Client: My target is a DUF7041 domain-containing protein from Anthophila, possibly just one domain of it: MSTSSEQSPPGGSAPTINRVGVRIPDFSPTDPGLWFGMVERSFDASGVTTEATKFGYVLGALGPQYAAEVRDIIMAPPAEPYTKLKTELIKRLSSSQEQ

The starting design is a 91-residue minibinder: SDELIEEIENMIDIMKELLNKAKEVGDEIPIGKLSGIINMLENWLEKLEEEIEEGEEEEDEEERKIIKNFLEPLKDGLEKIKKYLEKKKSQ

The predicted pose of the binder on its target:
């Protein structure tokens, strides 16, 4: 009964990166795989599908200390920038915690 | 005034101008790069402004050093994008 007034679906199509209404929690390094799992569910619920759009949302959620870990990708994004960013964040932050 | 915040704001403004030029040319590579970094810097700016109002000076100082180190290579990258787009426009 209490859920009817909270959700406003996005009303229009936005450019790929600035889509209104998608909420992504700040990046958490504790369990990056879990964080990306939650983010991808939000993407699915909001209709976000393109690599460029996902990349932009994840960048917006990265604090400086985590962006520094993947600066090479940010400065020179490959063809599939979201996939690369996800893979490297998981890999590098897991290695950094252990190493 | 806060010099790092002003630097970030100025960089965002420059990046938004370059983004508009990249859209006029239709070059998807600089469009994607500029848009993503603008989102990131706008979020960092919002958090820095929030931390200043809350007086979190010590954590703020280490974060500011990391941000400054990130911005230096970004400045070089923006100059390269600017030259690249000027070449494309003059063709």
């Amino acid at each position: 009964m209490s859920t009817s007034s909270e959700q406003s679906p996005p009303g229009g199509s936005a450019p790929t990166i600035n889509r209104v209404g998608v909420r992504i929690p700040d990046f958490s390094p504790t369990d990056p795989g879990l964080w990306f799992g939650m983010v991808e569910r939000s993407f699915d619920a909001s209709g976000v599908t393109t690599e460029a759009t996902k990349f932009g949302y994840v960048l917006g959620a990265l604090g400086p200390q985590y962006a520094a870990e993947v600066r090479d990708i940010i400065m020179a994004p490959p063809a599939e920038p979201y996939t690369k960013l996800k893979t490297e964040l998981i890999k590098r932050l897991s290695s950094s915690q252990e190493q | 005034s806060d010099e790092l915040i002003e630097e970030i704001e100025n960089m965002i403004d420059i990046m938004k101008e370059l983004l508009n030029k990249a859209k006029e040319v239709g070059d998807e590579i600089p469009i994607g790069k500029l848009s993503g970094i603008i989102n990131m810097l706008e979020n960092w700016l919002e958090k820095l402004e929030e931390e200043i109002e809350e007086g979190e000076e010590e954590e703020d100082e280490e974060e500011r050093k990391i941000i400054k180190n990130f911005l230096e290579p970004l400045k070089d990258g923006l100059e390269k994008i600017k030259k690249y787009l000027e070449k494309k426009k003059s063709q």

How does it sit?

Consultant: All structures and outcomes here are computed predictions, with nothing measured in an assay. The binder's second and third helices lie against a mostly helical patch of the target.

On the second helix, Lys33, Ile37 and Met40 meet the target's Leu59, Ile74, Met75 and Pro77. Asn43 and Trp44 hydrogen-bond to the backbone of target Gly60 and Leu62, respectively, and Lys47 forms a salt bridge with target Asp26. On the third, Glu63, Ile66 and Ile67 gather around target Pro64, while Phe70 lies across target Ala67, Arg71, Ile74 and Met75.

Client: Does mutating the binder's Lys33 to Trp enhance binding?

Consultant: Yes, it enhances predicted binding. Lys33 rests against target Met75 and Pro77 and hydrogen-bonds to the Met75 backbone. Trp instead reaches target Phe55 and bonds to the backbone of target Ile74, though binder Ile37 loses touch with Ile74. Reaching Phe55 may contribute to the gain. This mutant becomes the current lead.

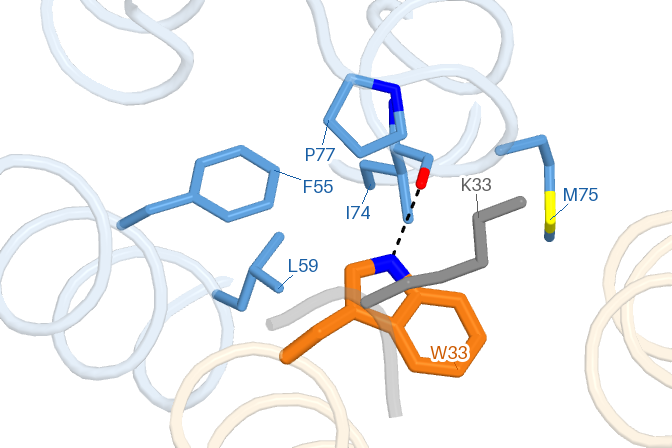
Lys33 to Trp near target Phe55, Ile74 and Met75, with the old side chain gray, the new one orange and target residues blue. Only one of the repeated predictions is pictured each time, with dashes for its possible hydrogen bonds; some don't hold up in repeat predictions, and the text doesn't count them.

Client: How does Pro73 to Glu stack up against the current lead?

Consultant: Roughly level in the prediction, so the lead stays. Pro73, in the third helix, touches target Arg71 and Met75. Glu keeps Met75 and forms a salt bridge with Arg71, but binder Asn69 and Phe70 lose their contacts with that arginine. The gain and losses may cancel.

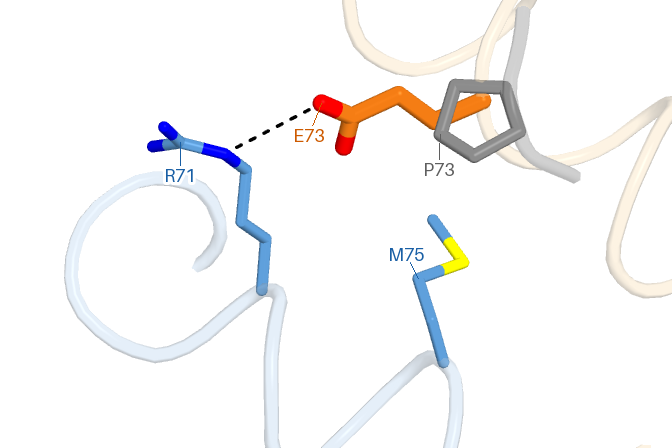
Pro73 to Glu beside target Arg71 and Met75.

Client: True or false: Asn69 to Asp makes it a weaker binder.

Consultant: False; predicted binding barely shifts, and Asn stays. Both residues make a backbone hydrogen bond to target Arg71, which probably explains the indifference to the side chain. The new charge forms no salt bridge, and binder Pro73 slips off target Met75.

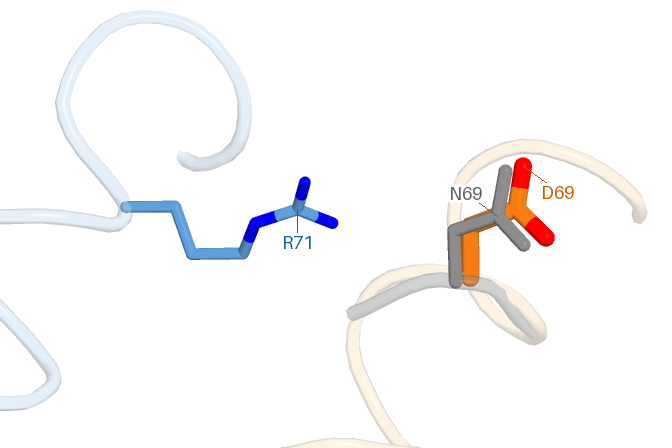
Asn69 to Asp beside target Arg71.

Client: Does Asn43 to Leu strengthen binding?

Consultant: No, predicted binding gets much weaker. Leu is similar in size but has no amide to bond with the backbone of target Gly60, and it only grazes that residue. Binder Glu63 and Pro73 also lose contact with target Pro64 and Met75, respectively. The hydrogen bond may help set the binder's position.

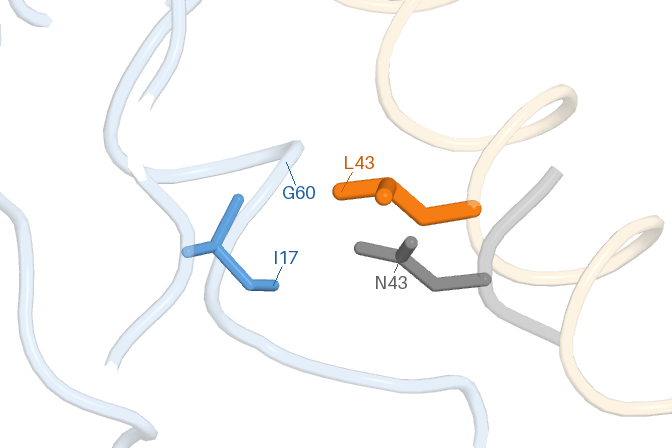
Asn43 to Leu near target Ile17 and Gly60.

Client: Is the Glu63 to Met mutant a weaker or stronger partner?

Consultant: Stronger, the prediction suggests. Both side chains lie against target Pro64, so no new contact accounts for it. Plausibly, a nonpolar Met suits the proline ring better than a carboxylate that prefers water. Met63 joins Trp33 in the current lead.

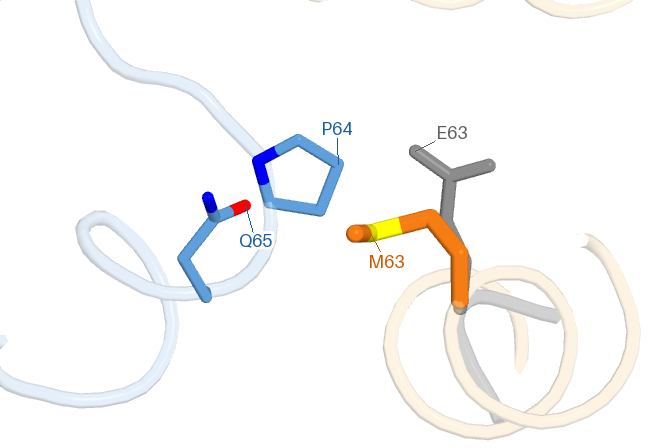
Glu63 to Met beside target Pro64 and Gln65.

Client: Do Lys47 to Asn, Ile66 to Gly, Phe70 to Tyr and Pro73 to Asp together enhance binding?

Consultant: No, they sharply reduce predicted binding, leaving no reliable docked arrangement. Asn cannot keep the salt bridge to target Asp26, Gly removes a side chain from target Pro64, Tyr brings a hydroxyl into a largely nonpolar patch, and Asp puts a charge near target Arg71. This mutant alone cannot apportion the blame.

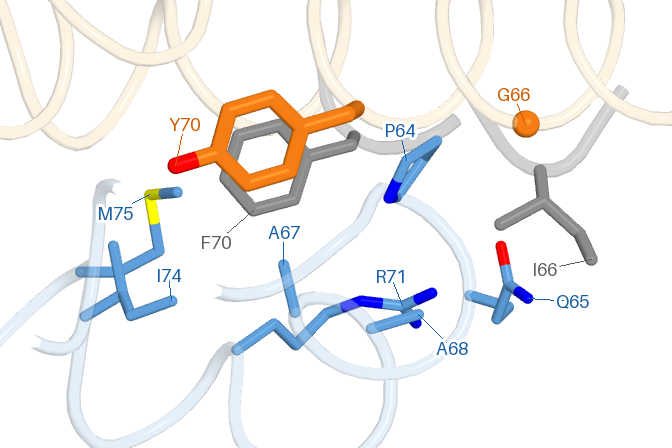
Phe70 to Tyr and Ile66 to Gly near target Pro64, Ala67, Arg71 and Met75.

Client: How does Met40 to Lys compare with the current lead?

Consultant: Far behind it on predicted binding, with no dependable placement on the target. Met40, in the second helix, lies against target Leu59. Lys is also long and flexible, but burying its charged tip beside a leucine is probably costly.

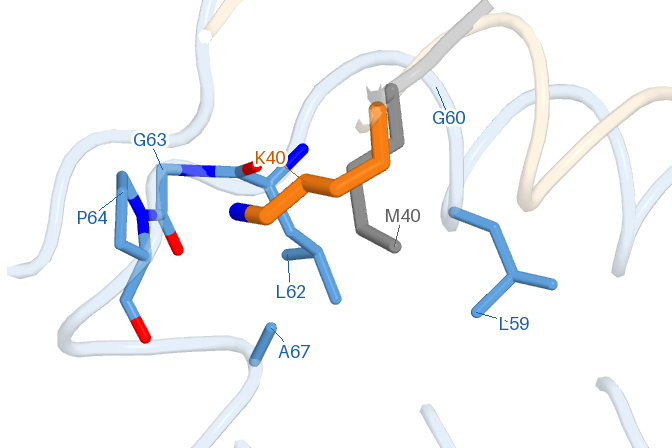
Met40 to Lys, laid onto the earlier design's pose, near target Leu59, Leu62 and Ala67.

Client: True or false: Ile66 to Gly, by itself, weakens binding.

Consultant: True, predicted binding becomes far weaker, and the binder finds no convincing position. Gly has nothing to offer target Pro64 and also tends to loosen helices; either could matter. This mutation would suffice to explain the earlier combination's result, though that doesn't clear its companions.

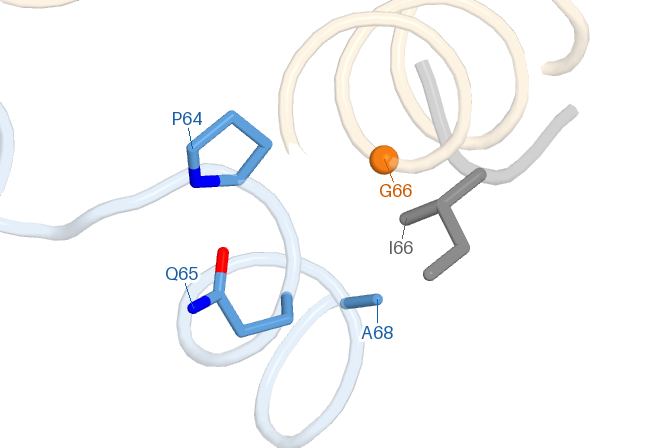
Ile66 to Gly near target Pro64, Gln65 and Ala68.

Client: Do Met40 to Phe, Asn43 to Ser, Asn69 to Val and Pro73 to Lys strengthen binding as a set?

Consultant: No, predicted binding gets much weaker, and the docking is too uncertain to read new contacts. Phe may crowd target Leu59, Ser may fall short of target Gly60, and Val and Lys both change residues touching target Arg71, with Lys bringing a like charge. None is tested alone.

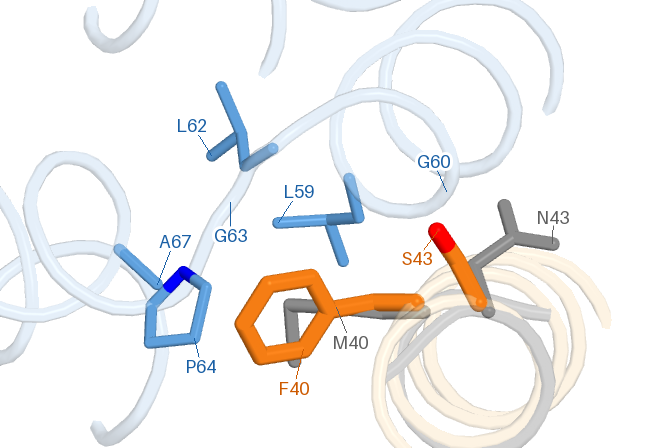
Met40 to Phe and Asn43 to Ser, laid onto the earlier design's pose, near target Leu59, Gly60 and Leu62.

Client: Is a mutant with Ile29 to Asn, Trp44 to Ile, Phe70 to Met and Pro73 to Asp a weaker or stronger partner?

Consultant: Weaker, by the prediction. Trp44 spans target Gly63, Pro64 and Ala67 and bonds to the Leu62 backbone; Ile keeps only Pro64. Met70 merely brushes target Ala67, giving up Phe's broad coverage, and position 29 still only skims target Ala52. Asp73 gains a salt bridge to target Arg71 and touches Met75, while binder Met40 reaches Ala67. Losing the aromatic rings may outweigh those gains, but the effects are entangled.

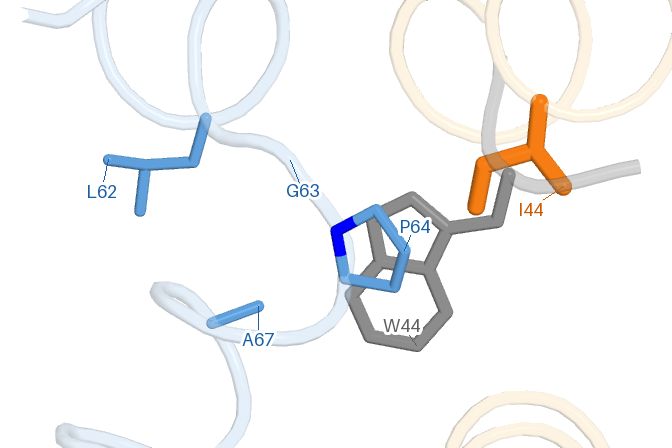
Trp44 to Ile near target Leu62, Gly63, Pro64 and Ala67.

Client: Does Glu28 to Ser enhance binding?

Consultant: No, it reduces predicted binding. Glu28, in the second helix, only grazes target Thr50 and Ala52, and Ser makes no lasting contact. Binder Trp33 also comes off target Phe55, so the effect may be indirect, perhaps because Ser supports a helix less well.

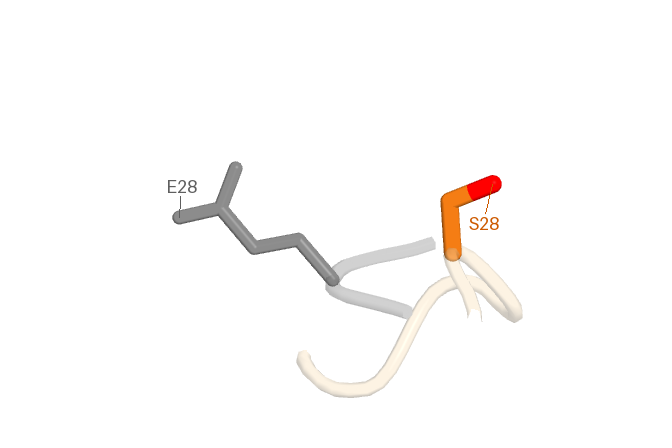
Glu28 to Ser, with the old binder laid onto the new pose and no target residue close enough to draw.

Client: Where does Phe70 to Val stand against the current lead?

Consultant: Far behind it, as modelled. The ring covers target Ala67, Arg71, Ile74 and Met75, whereas Val loses them all and touches only Ala68. A short, branched side chain apparently cannot bridge this broad surface.

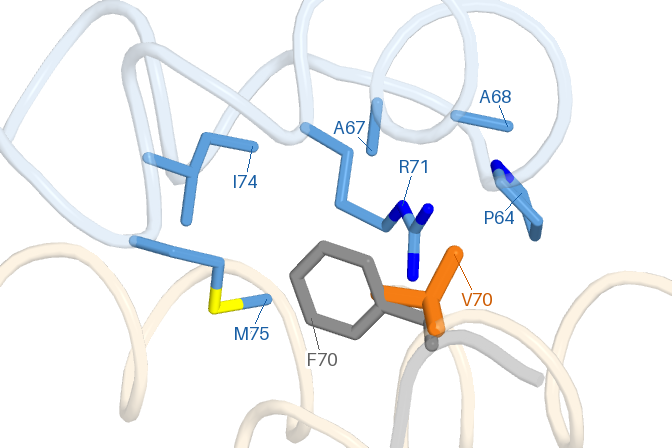
Phe70 to Val near target Ala67, Ala68, Arg71, Ile74 and Met75.

Client: True or false: the binder's Leu74 to Phe makes it a weaker binder.

Consultant: True, it is predicted to become weaker. Either side chain meets target Met75 from the third helix, so the contacts don't explain the drop. The bulkier ring may fit less comfortably while reaching nothing new.

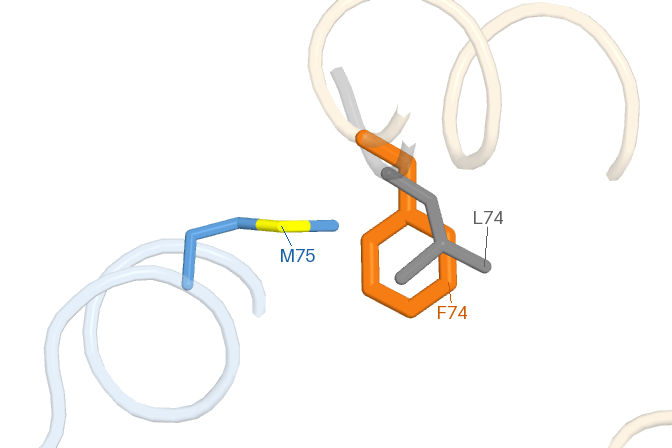
Leu74 to Phe beside target Met75.

Client: Do Ile29 to Ala, Ile37 to Leu, Ile66 to Leu and Lys75 to Arg together strengthen binding?

Consultant: Yes, they strengthen predicted binding, and all four pass into the current lead. Leu66 keeps target Pro64 and adds Gln65, and binder Met40 gains target Ala67. Otherwise little changes: position 37 stays on target Leu59, 29 still skims Ala52, and 75 has no stable contact. Ala and Leu generally favor helices more than Ile, which could help, but no single mutation can take the credit.

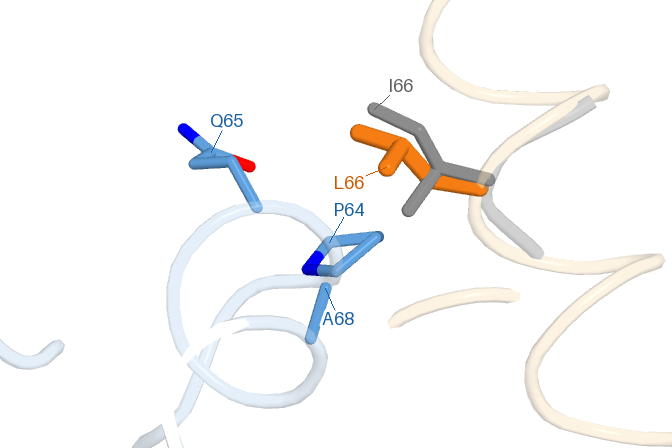
Ile66 to Leu near target Pro64, Gln65 and Ala68.

Client: Is the Gly32 to Ala mutant a weaker or stronger partner?

Consultant: Apparently neither, in the prediction, so Gly stays. Gly32, in the second helix, lightly touches target Ala52 and Gly56. The added methyl settles against Ala52, but that seems too small a gain to matter.

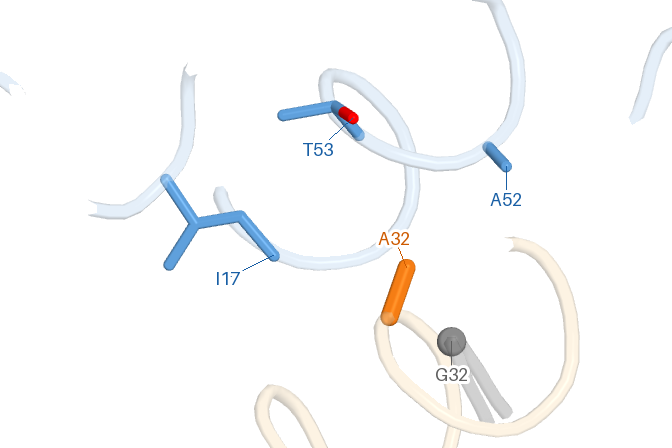
Gly32 to Ala near target Ile17, Ala52 and Thr53.

Client: Does combining Glu28 to Gln, Leu37 to Glu, Ile67 to Leu and Phe70 to Tyr enhance binding?

Consultant: No, it greatly reduces predicted binding, and no trustworthy complex emerges. Glu37 would put a charge against target Leu59, a plausible cause. But Gln28 removes a charge near target Thr50, Leu67 reshapes a contact with target Pro64, and Tyr70 alters the ring beside target Ile74. Tyr70 appears in two poorly faring combinations, never alone, so its own effect is unknown.

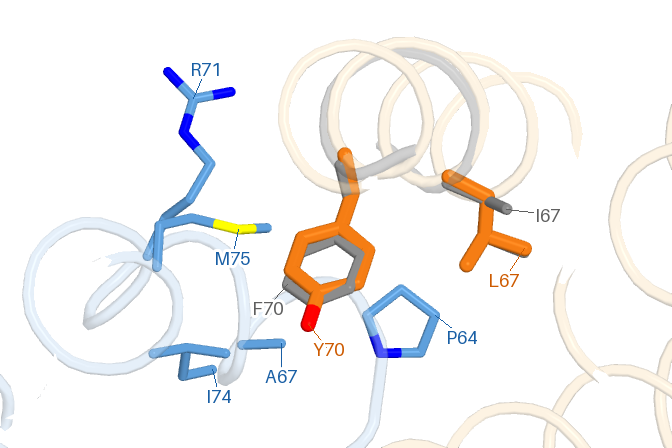
Phe70 to Tyr and Ile67 to Leu, laid onto the earlier design's pose, near target Pro64, Ala67, Ile74 and Met75.

Client: How does Trp33 to Ile stack up against the current lead?

Consultant: Behind it on predicted binding. Ile keeps target Phe55 and adds Pro77 but loses the hydrogen bond to the Ile74 backbone. Binder Met40 also loses target Ala67, so a shift in the wider fit may be involved.

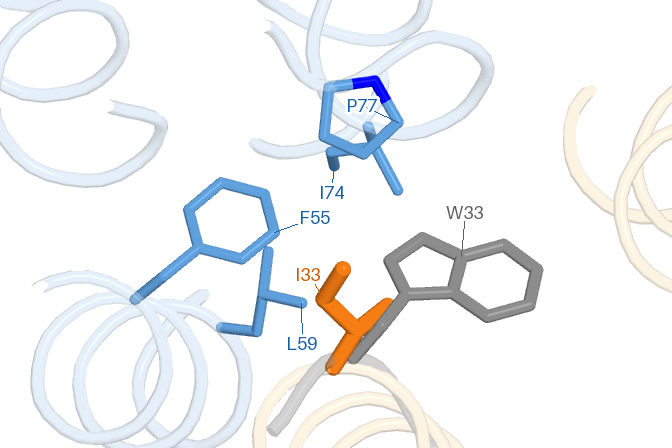
Trp33 to Ile near target Phe55, Leu59, Ile74 and Pro77.

Client: True or false: Tyr84 to Lys weakens binding.

Consultant: True, predicted binding becomes weaker. Neither residue makes consistent contact with the target from this spot on the third helix, so the interface offers no explanation. Tyr may help hold the binder's own helices together.

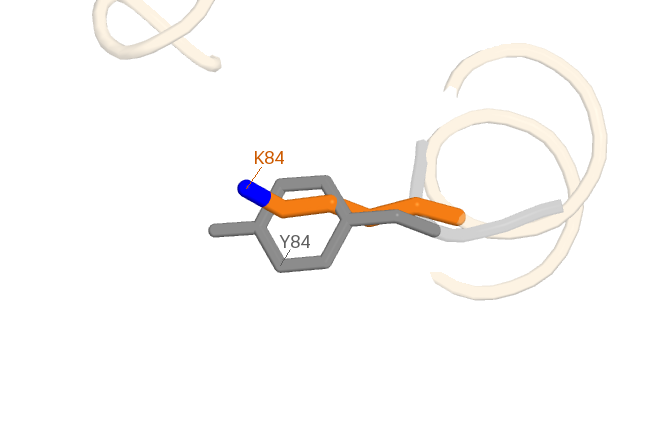
Tyr84 to Lys, with no target residue close enough to draw.

Client: Does Trp33 to Thr strengthen binding?

Consultant: No, predicted binding stays about the same, and Trp is kept. Thr touches target Phe55 without bonding to Ile74, so neither that bond nor a large ring seems essential. Ile also touches Phe55 yet fares worse, a difference these contacts leave unresolved.

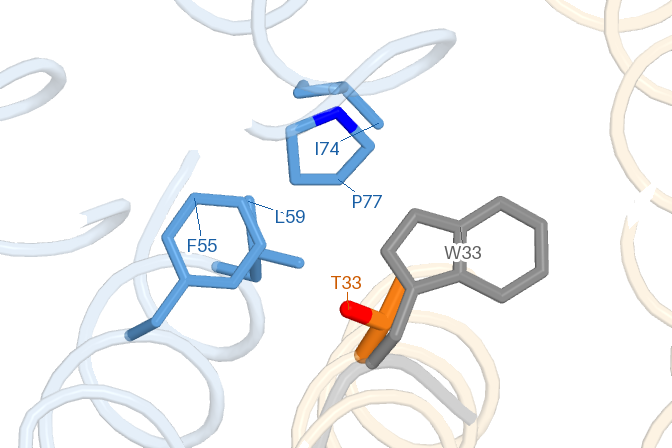
Trp33 to Thr near target Phe55, Leu59, Ile74 and Pro77.

Client: Which design is best overall?

Consultant: The one carrying Ala29, Trp33, Leu37, Met63, Leu66 and Arg75. It is predicted to bind far better than the start, with a confidently modelled interface: SDELIEEIENMIDIMKELLNKAKEVGDEAPIGWLSGLINMLENWLEKLEEEIEEGEEEEDEEMRKLIKNFLEPLRDGLEKIKKYLEKKKSQ

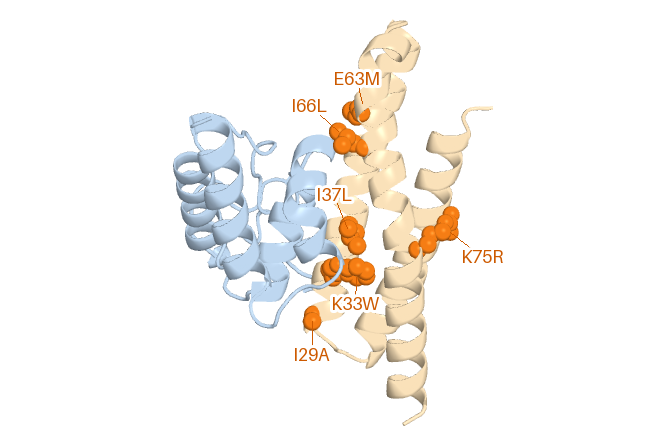
The final complex, with the target pale blue, the binder pale orange and side chains that differ from the start as orange spheres.

Client: So what does this target want from a binder?

Consultant: The predictions favor nonpolar coverage with well-placed polar contacts. That means binder Leu37 and Met40 against target Leu59; Met63, Leu66 and Ile67 around target Pro64; Phe70 across the patch from target Ala67 to Met75; and Leu74, rather than Phe, beside that methionine. Binder position 33 does well reaching target Phe55 with Trp or Thr.

They also favor keeping binder Asn43 for its bond to target Gly60. Trp44 and Lys47, paired with target Leu62 and Asp26, are sensible to retain, though neither is changed alone.

They disfavor a positive charge at binder position 40, Leu at 43, Gly at 66 and a small residue like Val at 70. Extra negative charge near target Arg71 brings no clear predicted gain, and even binder Glu28 and Tyr84, with little or no target contact, appear worth preserving.